Single substitutions in a nanobody against a Clostridium ComFB protein

Target, a late competence development ComFB family protein from Clostridium: MSREFLNYSEVIVKNLLDKLLLSYSDICKCEKCKADMMALSLNYVKPRYVVSEKGQLYTKAQTEINHGEMVVITSSVLRAIEVVSANPRHD

Starting nanobody (VHH): EVQLVESGGGLVQPGGSLTLSCAASGFTVSDHHMAWYRQAPGKKRELVAFIFIDGNTNYMDSVKGRFTISRDNAKNSVYLQMNSLRAEDTAVYYCAAILGKRKALSWGQGTLVTVSS

The two are predicted to dock like this:
Amino acid sequence: MSREFLNYSEVIVKNLLDKLLLSYSDICKCEKCKADMMALSLNYVKPRYVVSEKGQLYTKAQTEINHGEMVVITSSVLRAIEVVSANPRHD
Amino acid sequence: EVQLVESGGGLVQPGGSLTLSCAASGFTVSDHHMAWYRQAPGKKRELVAFIFIDGNTNYMDSVKGRFTISRDNAKNSVYLQMNSLRAEDTAVYYCAAILGKRKALSWGQGTLVTVSS
Repeated sequence: MSREFLNYSEVIVKNLLDKLLLSYSDICKCEKCKADMMALSLNYVKPRYVVSEKGQLYTKAQTEINHGEMVVITSSVLRAIEVVSANPRHD
Repeated sequence: EVQLVESGGGLVQPGGSLTLSCAASGFTVSDHHMAWYRQAPGKKRELVAFIFIDGNTNYMDSVKGRFTISRDNAKNSVYLQMNSLRAEDTAVYYCAAILGKRKALSWGQGTLVTVSS
């Protein structure tokens, strides 16, 4: 079983973006716009690189994130949604 | 027409409590993520507490354990219970809603909370 190396902040931001977008009804949510929102958010979120063996990544990383960090991440994602939705770049 | 009206602010001593209320009209509170923000003099507006559609909540570190965000769907309202207040909690508090407009949030006019002896 090979080890995976990844930035766990991508997992956090992706899950949070999908959850936050549930409240939006009149903005573009295509894969290109979501990718732009992800990229913009991640430039303002602390990277959390981890090495995992299959199936265990989320347990370790989740125990290391406190509520205050989630609020900062939430603010970053909300800003990214606003910026991207104001000037979408569709393909 | 969407409106958010905050109330319940005032002057309170350190260690005291306040309950802020946010009455919403023009939309159903339970269909949207809701939040409280605050802005102290000379500082940027900051997210204090967030409640998701599913009811899960997040708080900034400095208020966790002291503040509680909640909603009352029957009154179409959101609340912020603030306990063990400190001088650094002095700010204008704003209720916010995620309504799916190009601007991420709709805001009320704010309610002032002053914590001093």

The site is mostly helical. One side runs from target L16 through K19, L20 and S23 into a loop carrying Y24, D26 and I27. The other follows a helix from target H67 to A86. At the start, the binder's CDRs gather mainly around the first stretch, while its framework residues L47, D61 and K64 meet the second.

All complexes here are computer models, and the outcomes are predicted from them rather than measured. Numbering is sequential along each chain and follows no antibody scheme. Each mutant is made from, and compared with, the reference, meaning the best design so far.

1. L99M replaces a CDR3 leucine that only grazes target S23. Predicted binding is much stronger, and this mutant becomes the reference. Methionine lightly touches target S23 and Y24, and binder H32 gains a hydrogen bond to the S23 backbone. The flexible side chain may let neighboring loops settle better, though the contact changes are small for such a gain.

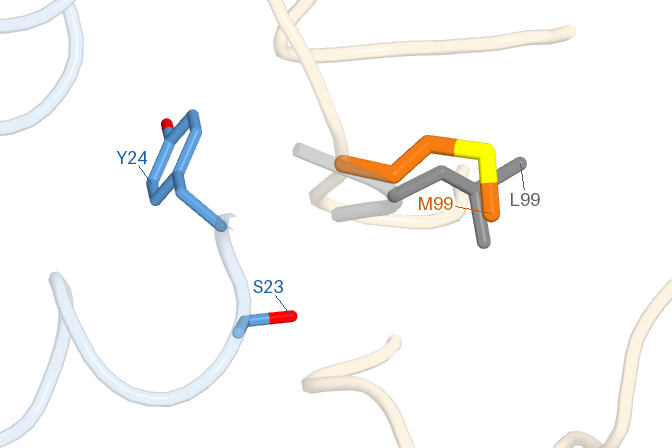
L99M beside target S23 and Y24, with the old side chain gray, the new one orange and target residues blue. Only one of the repeated predictions is pictured each time, with dashes for its possible hydrogen bonds; the text counts only contacts that most of the models share.

2. H33N changes a CDR1 histidine that lies against target L20 and S23 and hydrogen-bonds to the backbone of K19 and L20. The mutant has much weaker predicted binding. It cannot be placed reliably on the target, so its contacts are unknown. Asparagine is plausibly too short to reproduce the ring's combination of bonding and packing.

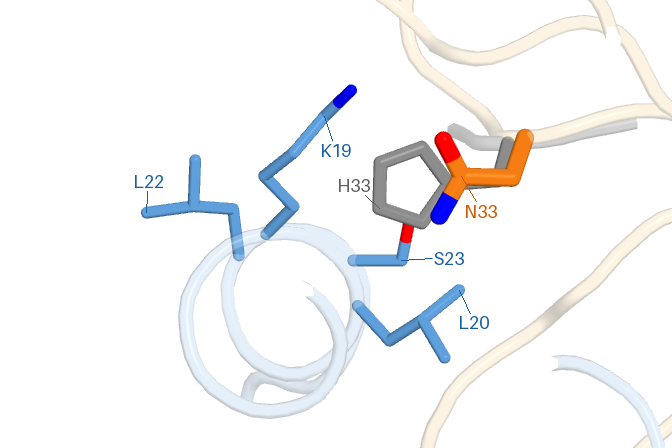
H33N with target K19, L20, L22 and S23.

3. N56W puts tryptophan in CDR2, where asparagine brushes target K19. Predicted binding is much weaker. The indole rests on target M70, and binder N58 and M60 gain contacts along that helix, but hydrogen bonds from binder H32 to target S23 and from binder D61 to target G68 disappear. The bulky ring seems to shift the binder at the expense of existing bonds.

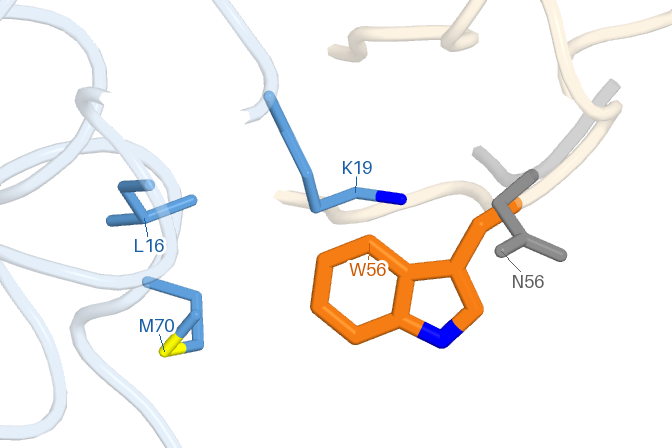
N56W with target L16, K19 and M70.

4. M99N exchanges the methionine that skims target S23 and Y24 for a short amide. Predicted binding becomes much weaker, so M99 stays. Asparagine keeps only a faint contact with target S23, and binder H32 and H33 each lose a hydrogen bond to that serine. With leucine also inferior, both reach and nonpolar character may matter here.

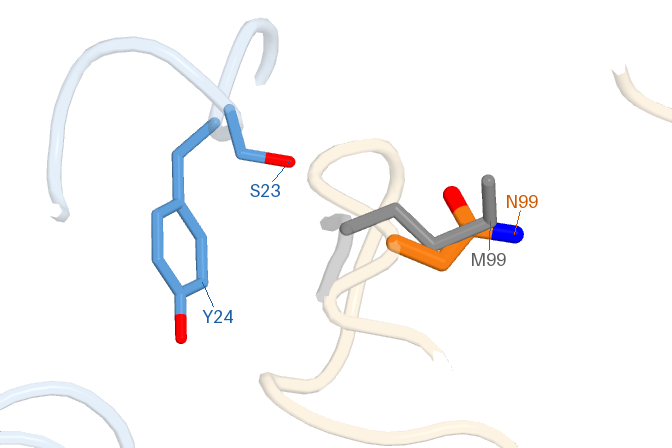
M99N with target S23 and Y24.

5. H32L removes a CDR1 histidine that hydrogen-bonds to the side chain and backbone of target S23. Predicted binding is about the same, and the reference keeps H32. Leucine sits against S23, while binder K101 gains contact with target D26. Packing apparently compensates for the lost bonds.

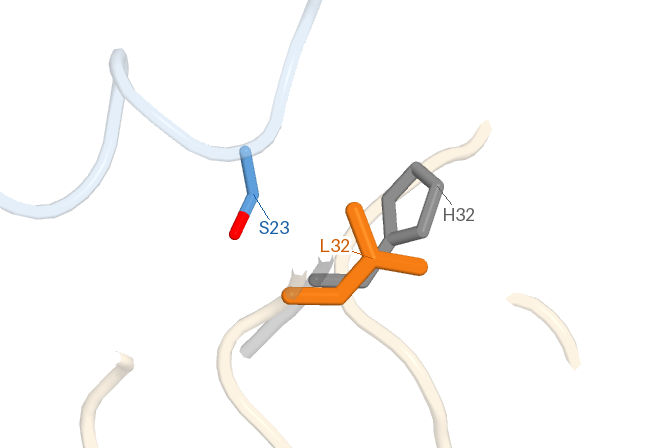
H32L with target S23.

6. Y59R replaces a CDR2 tyrosine in marginal contact with target H67, G68 and V71. The result is much weaker predicted binding. The arginine's backbone bonds to that of target G68, but binder K64 loses its contact with target H67. A new positive charge near K64 may be unfavorable.

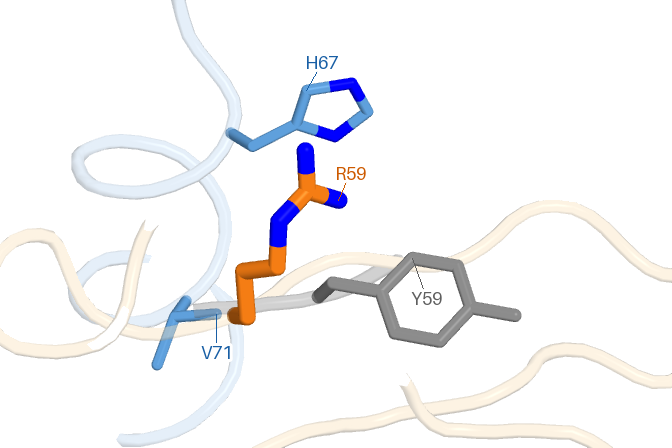
Y59R with target H67 and V71.

7. K101Q neutralizes a CDR3 lysine lying at the edge of contact with target D26, I27, E82 and S85. Predicted binding is much weaker. Glutamine still brushes D26 and I27, and no close contact is lost. A likely cost is the longer-range attraction between lysine and the acidic D26 and E82.

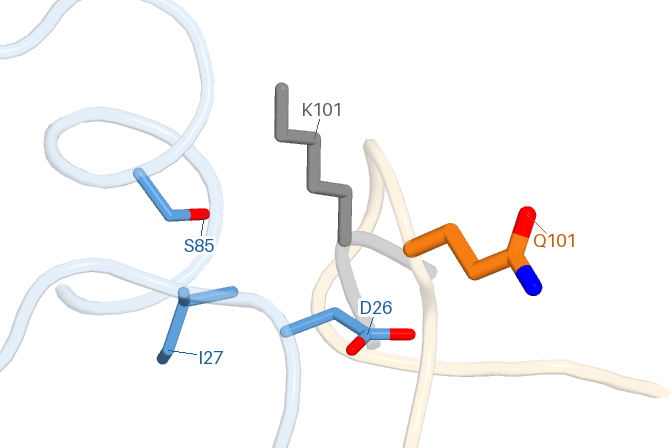
K101Q with target D26, I27 and S85.

8. F52Y adds a hydroxyl to the CDR2 ring that rests against target L16 and K19. Binding is predicted to be much weaker. The modeled placement is too uncertain to read contacts from. One possibility is that this largely nonpolar patch offers the hydroxyl neither room nor a bonding partner.

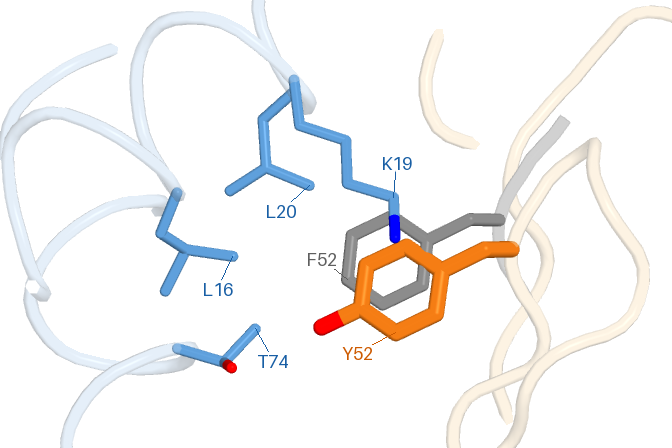
F52Y with target L16, K19, L20 and T74.

9. K103R changes a CDR3 lysine that just reaches target Y24. Predicted binding is stronger, and the reference is now L99M+K103R. Arginine lightly touches both Y24 and target E82. Its broad guanidinium group may bring positive charge closer to that glutamate, although no salt bridge appears.

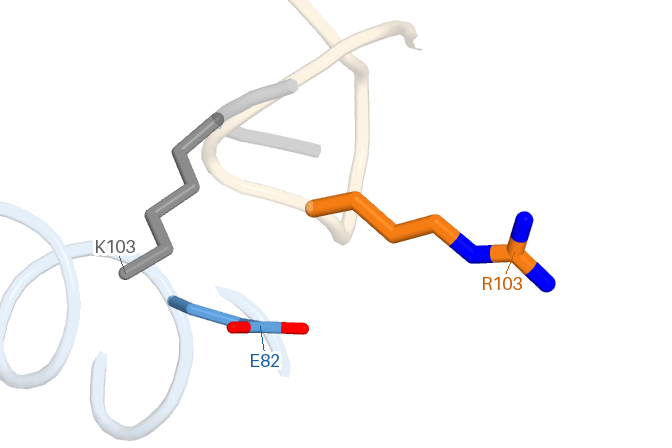
K103R with target E82, the old binder laid onto the new pose.

10. I98A trims a CDR3 isoleucine that contacts target S23, Y24 and L78 and bonds to S23 through its backbone. Predicted binding is stronger, and I98A joins the reference. Alanine retains the backbone bond and the Y24 contact. Binder H33 gains a bond to the target L20 backbone, while binder N58 and A104 meet target M70 and I81, respectively. Less bulk probably lets the surrounding surfaces fit more closely.

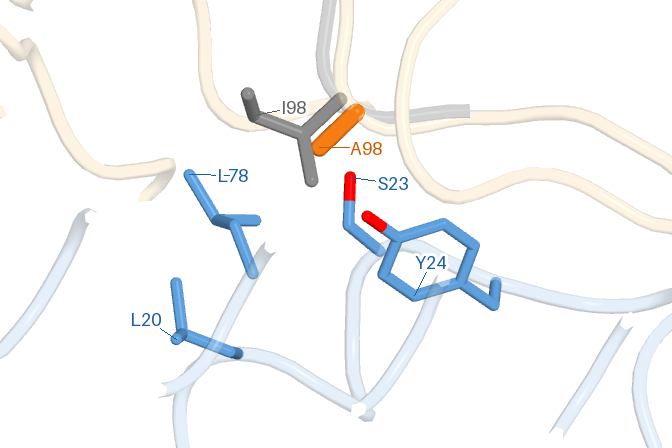
I98A with target L20, S23, Y24 and L78.

11. H33Y enlarges the ring that nestles among target K19, L20 and S23 and bonds to the backbone of the first two. This gives much weaker predicted binding. Tyrosine reaches target L20, T74 and L78 but makes neither of those bonds, and binder L47 and F50 lose their contacts with target T74 and L20, respectively. Together with H33N, this suggests that histidine's size and bonding geometry both matter.

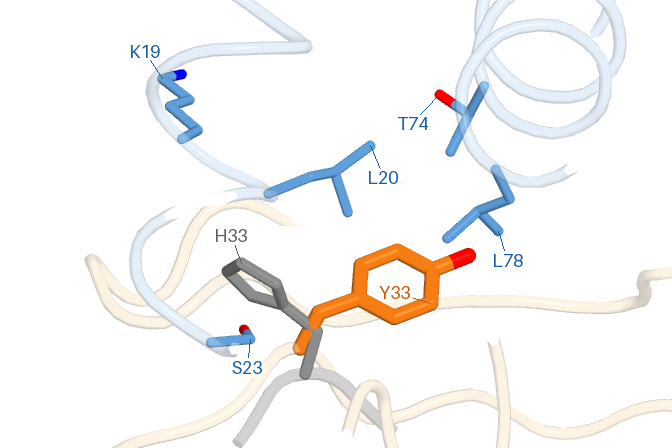
H33Y with target K19, L20, S23, T74 and L78.

12. N58L replaces a CDR2 asparagine that hydrogen-bonds to target H67 and leans on M70. Predicted binding hardly changes, and N58 is retained. Leucine lies against both residues, but backbone bonds from binder T57 and Y59 to target H67 and G68 are lost. Added nonpolar contact may roughly offset the missing bonds.

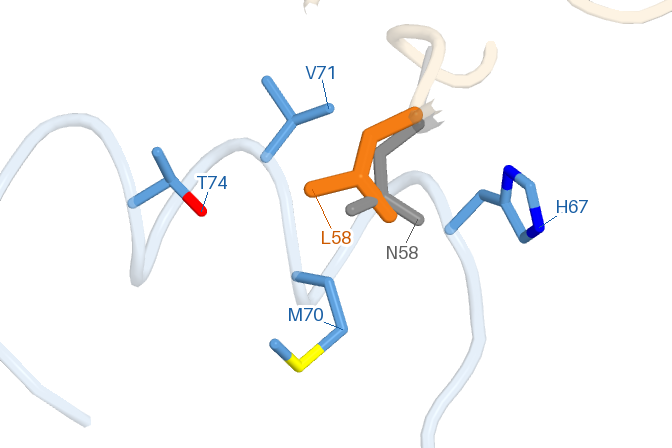
N58L with target H67, M70, V71 and T74.

13. H32S puts a small polar residue in place of the histidine bonded to target S23. Predicted binding is weaker. Serine scarcely reaches S23, and despite gains elsewhere, backbone bonds from binder H33 to target S23 and from binder A104 to target E82 vanish. Since leucine is tolerated, filling this space seems more important than polarity.

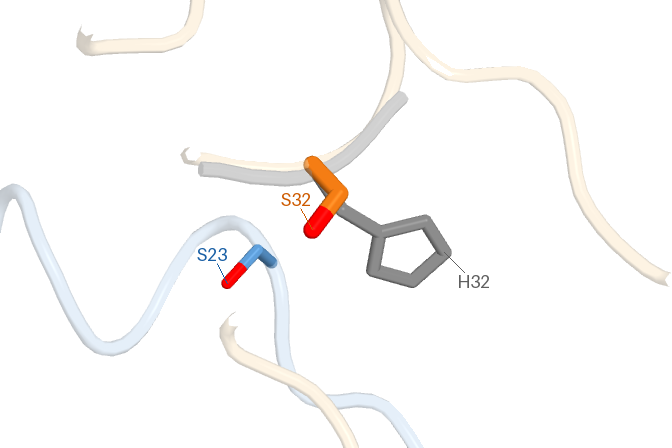
H32S with target S23.

14. Y59M changes the tyrosine whose backbone, in the present reference, bonds to that of target G68. Predicted binding stays about level, and Y59 remains. Methionine makes glancing contacts with target H67, G68 and V71, and binder N58 loses its packing with target M70. The ring appears dispensable, which points to charge as the likelier problem with arginine.

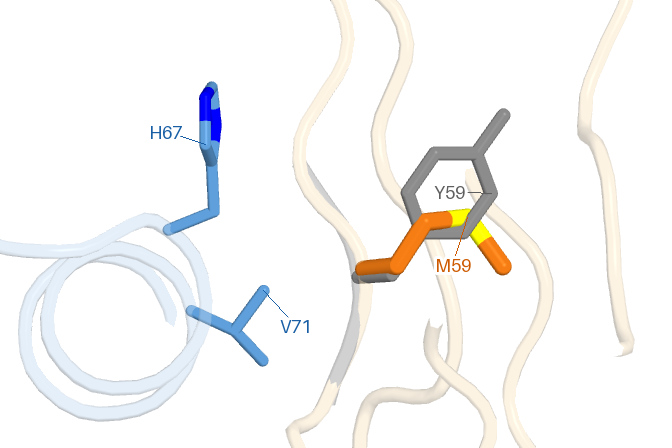
Y59M with target H67 and V71.

15. A98V enlarges the alanine that touches target Y24 and bonds through its backbone to S23. Predicted binding is essentially unchanged, so the reference keeps A98. Valine adds packing against S23, while binder I53 loses its own contact there and binder H33 loses its bond to target L20. The gain and losses seem to cancel.

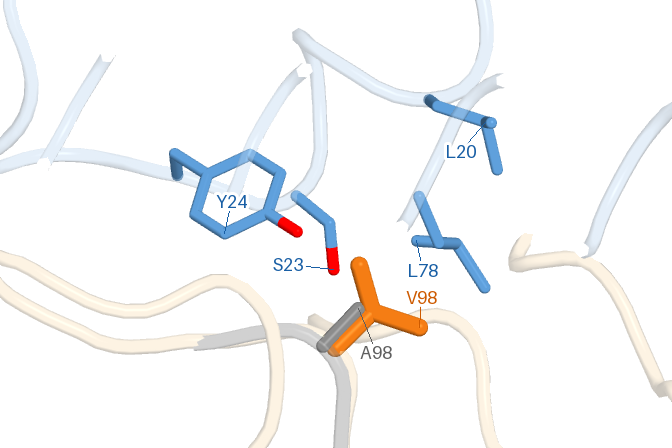
A98V with target L20, S23, Y24 and L78.

16. A98K places a long, charged side chain at the same position beside target S23 and Y24. Predicted binding is much weaker. Lysine reaches target L78 and forms a salt bridge with E82, but binder H33, T57 and N58 lose contacts with target K19, H67 and M70, respectively. Accommodating its bulk and charge probably costs more than the salt bridge returns.

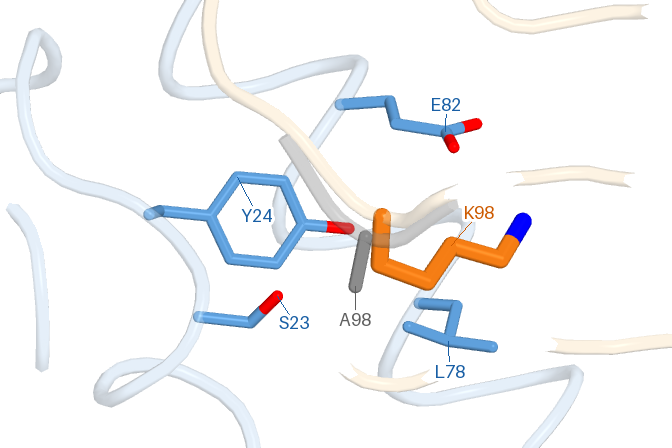
A98K with target S23, Y24, L78 and E82.

The best design overall is I98A+L99M+K103R, with much stronger predicted binding than the start and a confidently modeled interface. Its sequence is: EVQLVESGGGLVQPGGSLTLSCAASGFTVSDHHMAWYRQAPGKKRELVAFIFIDGNTNYMDSVKGRFTISRDNAKNSVYLQMNSLRAEDTAVYYCAAAMGKRRALSWGQGTLVTVSS

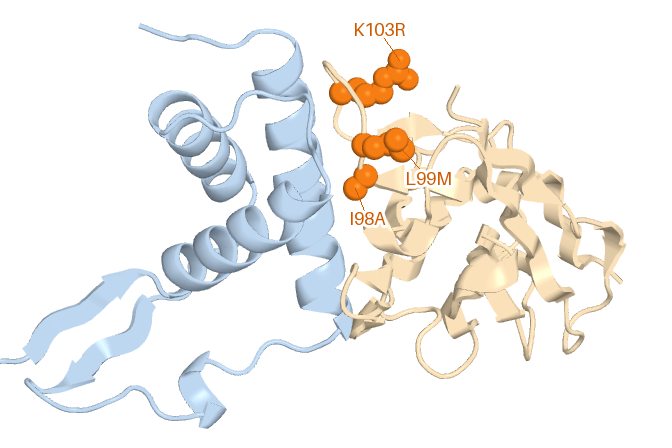
The final complex, with the target pale blue, the binder pale orange and the side chains of I98A+L99M+K103R as orange spheres.

For this target, the predictions favor a binder that fits closely around target K19 to Y24. Binder H33 supplies hydrogen bonds to the helix backbone, and F52 supplies a nonpolar ring against target L16 and K19. Binder position 32 does better with histidine or leucine than with serine. Binder L47, F50 and I53 add packing and D54 forms a salt bridge with target K19, although no mutant tests them. Near target H67 and G68, binder positions 58 and 59 tolerate leucine and methionine, respectively.

In CDR3, the predictions favor a small residue at 98, methionine at 99, and positive charge near target D26 and E82, with lysine at 101 and arginine at 103. They disfavor asparagine or tyrosine at binder position 33, tyrosine at 52, tryptophan at 56, arginine at 59, lysine at 98, and amides at 99 or 101. A new contact, even a salt bridge, should be weighed against the contacts it displaces.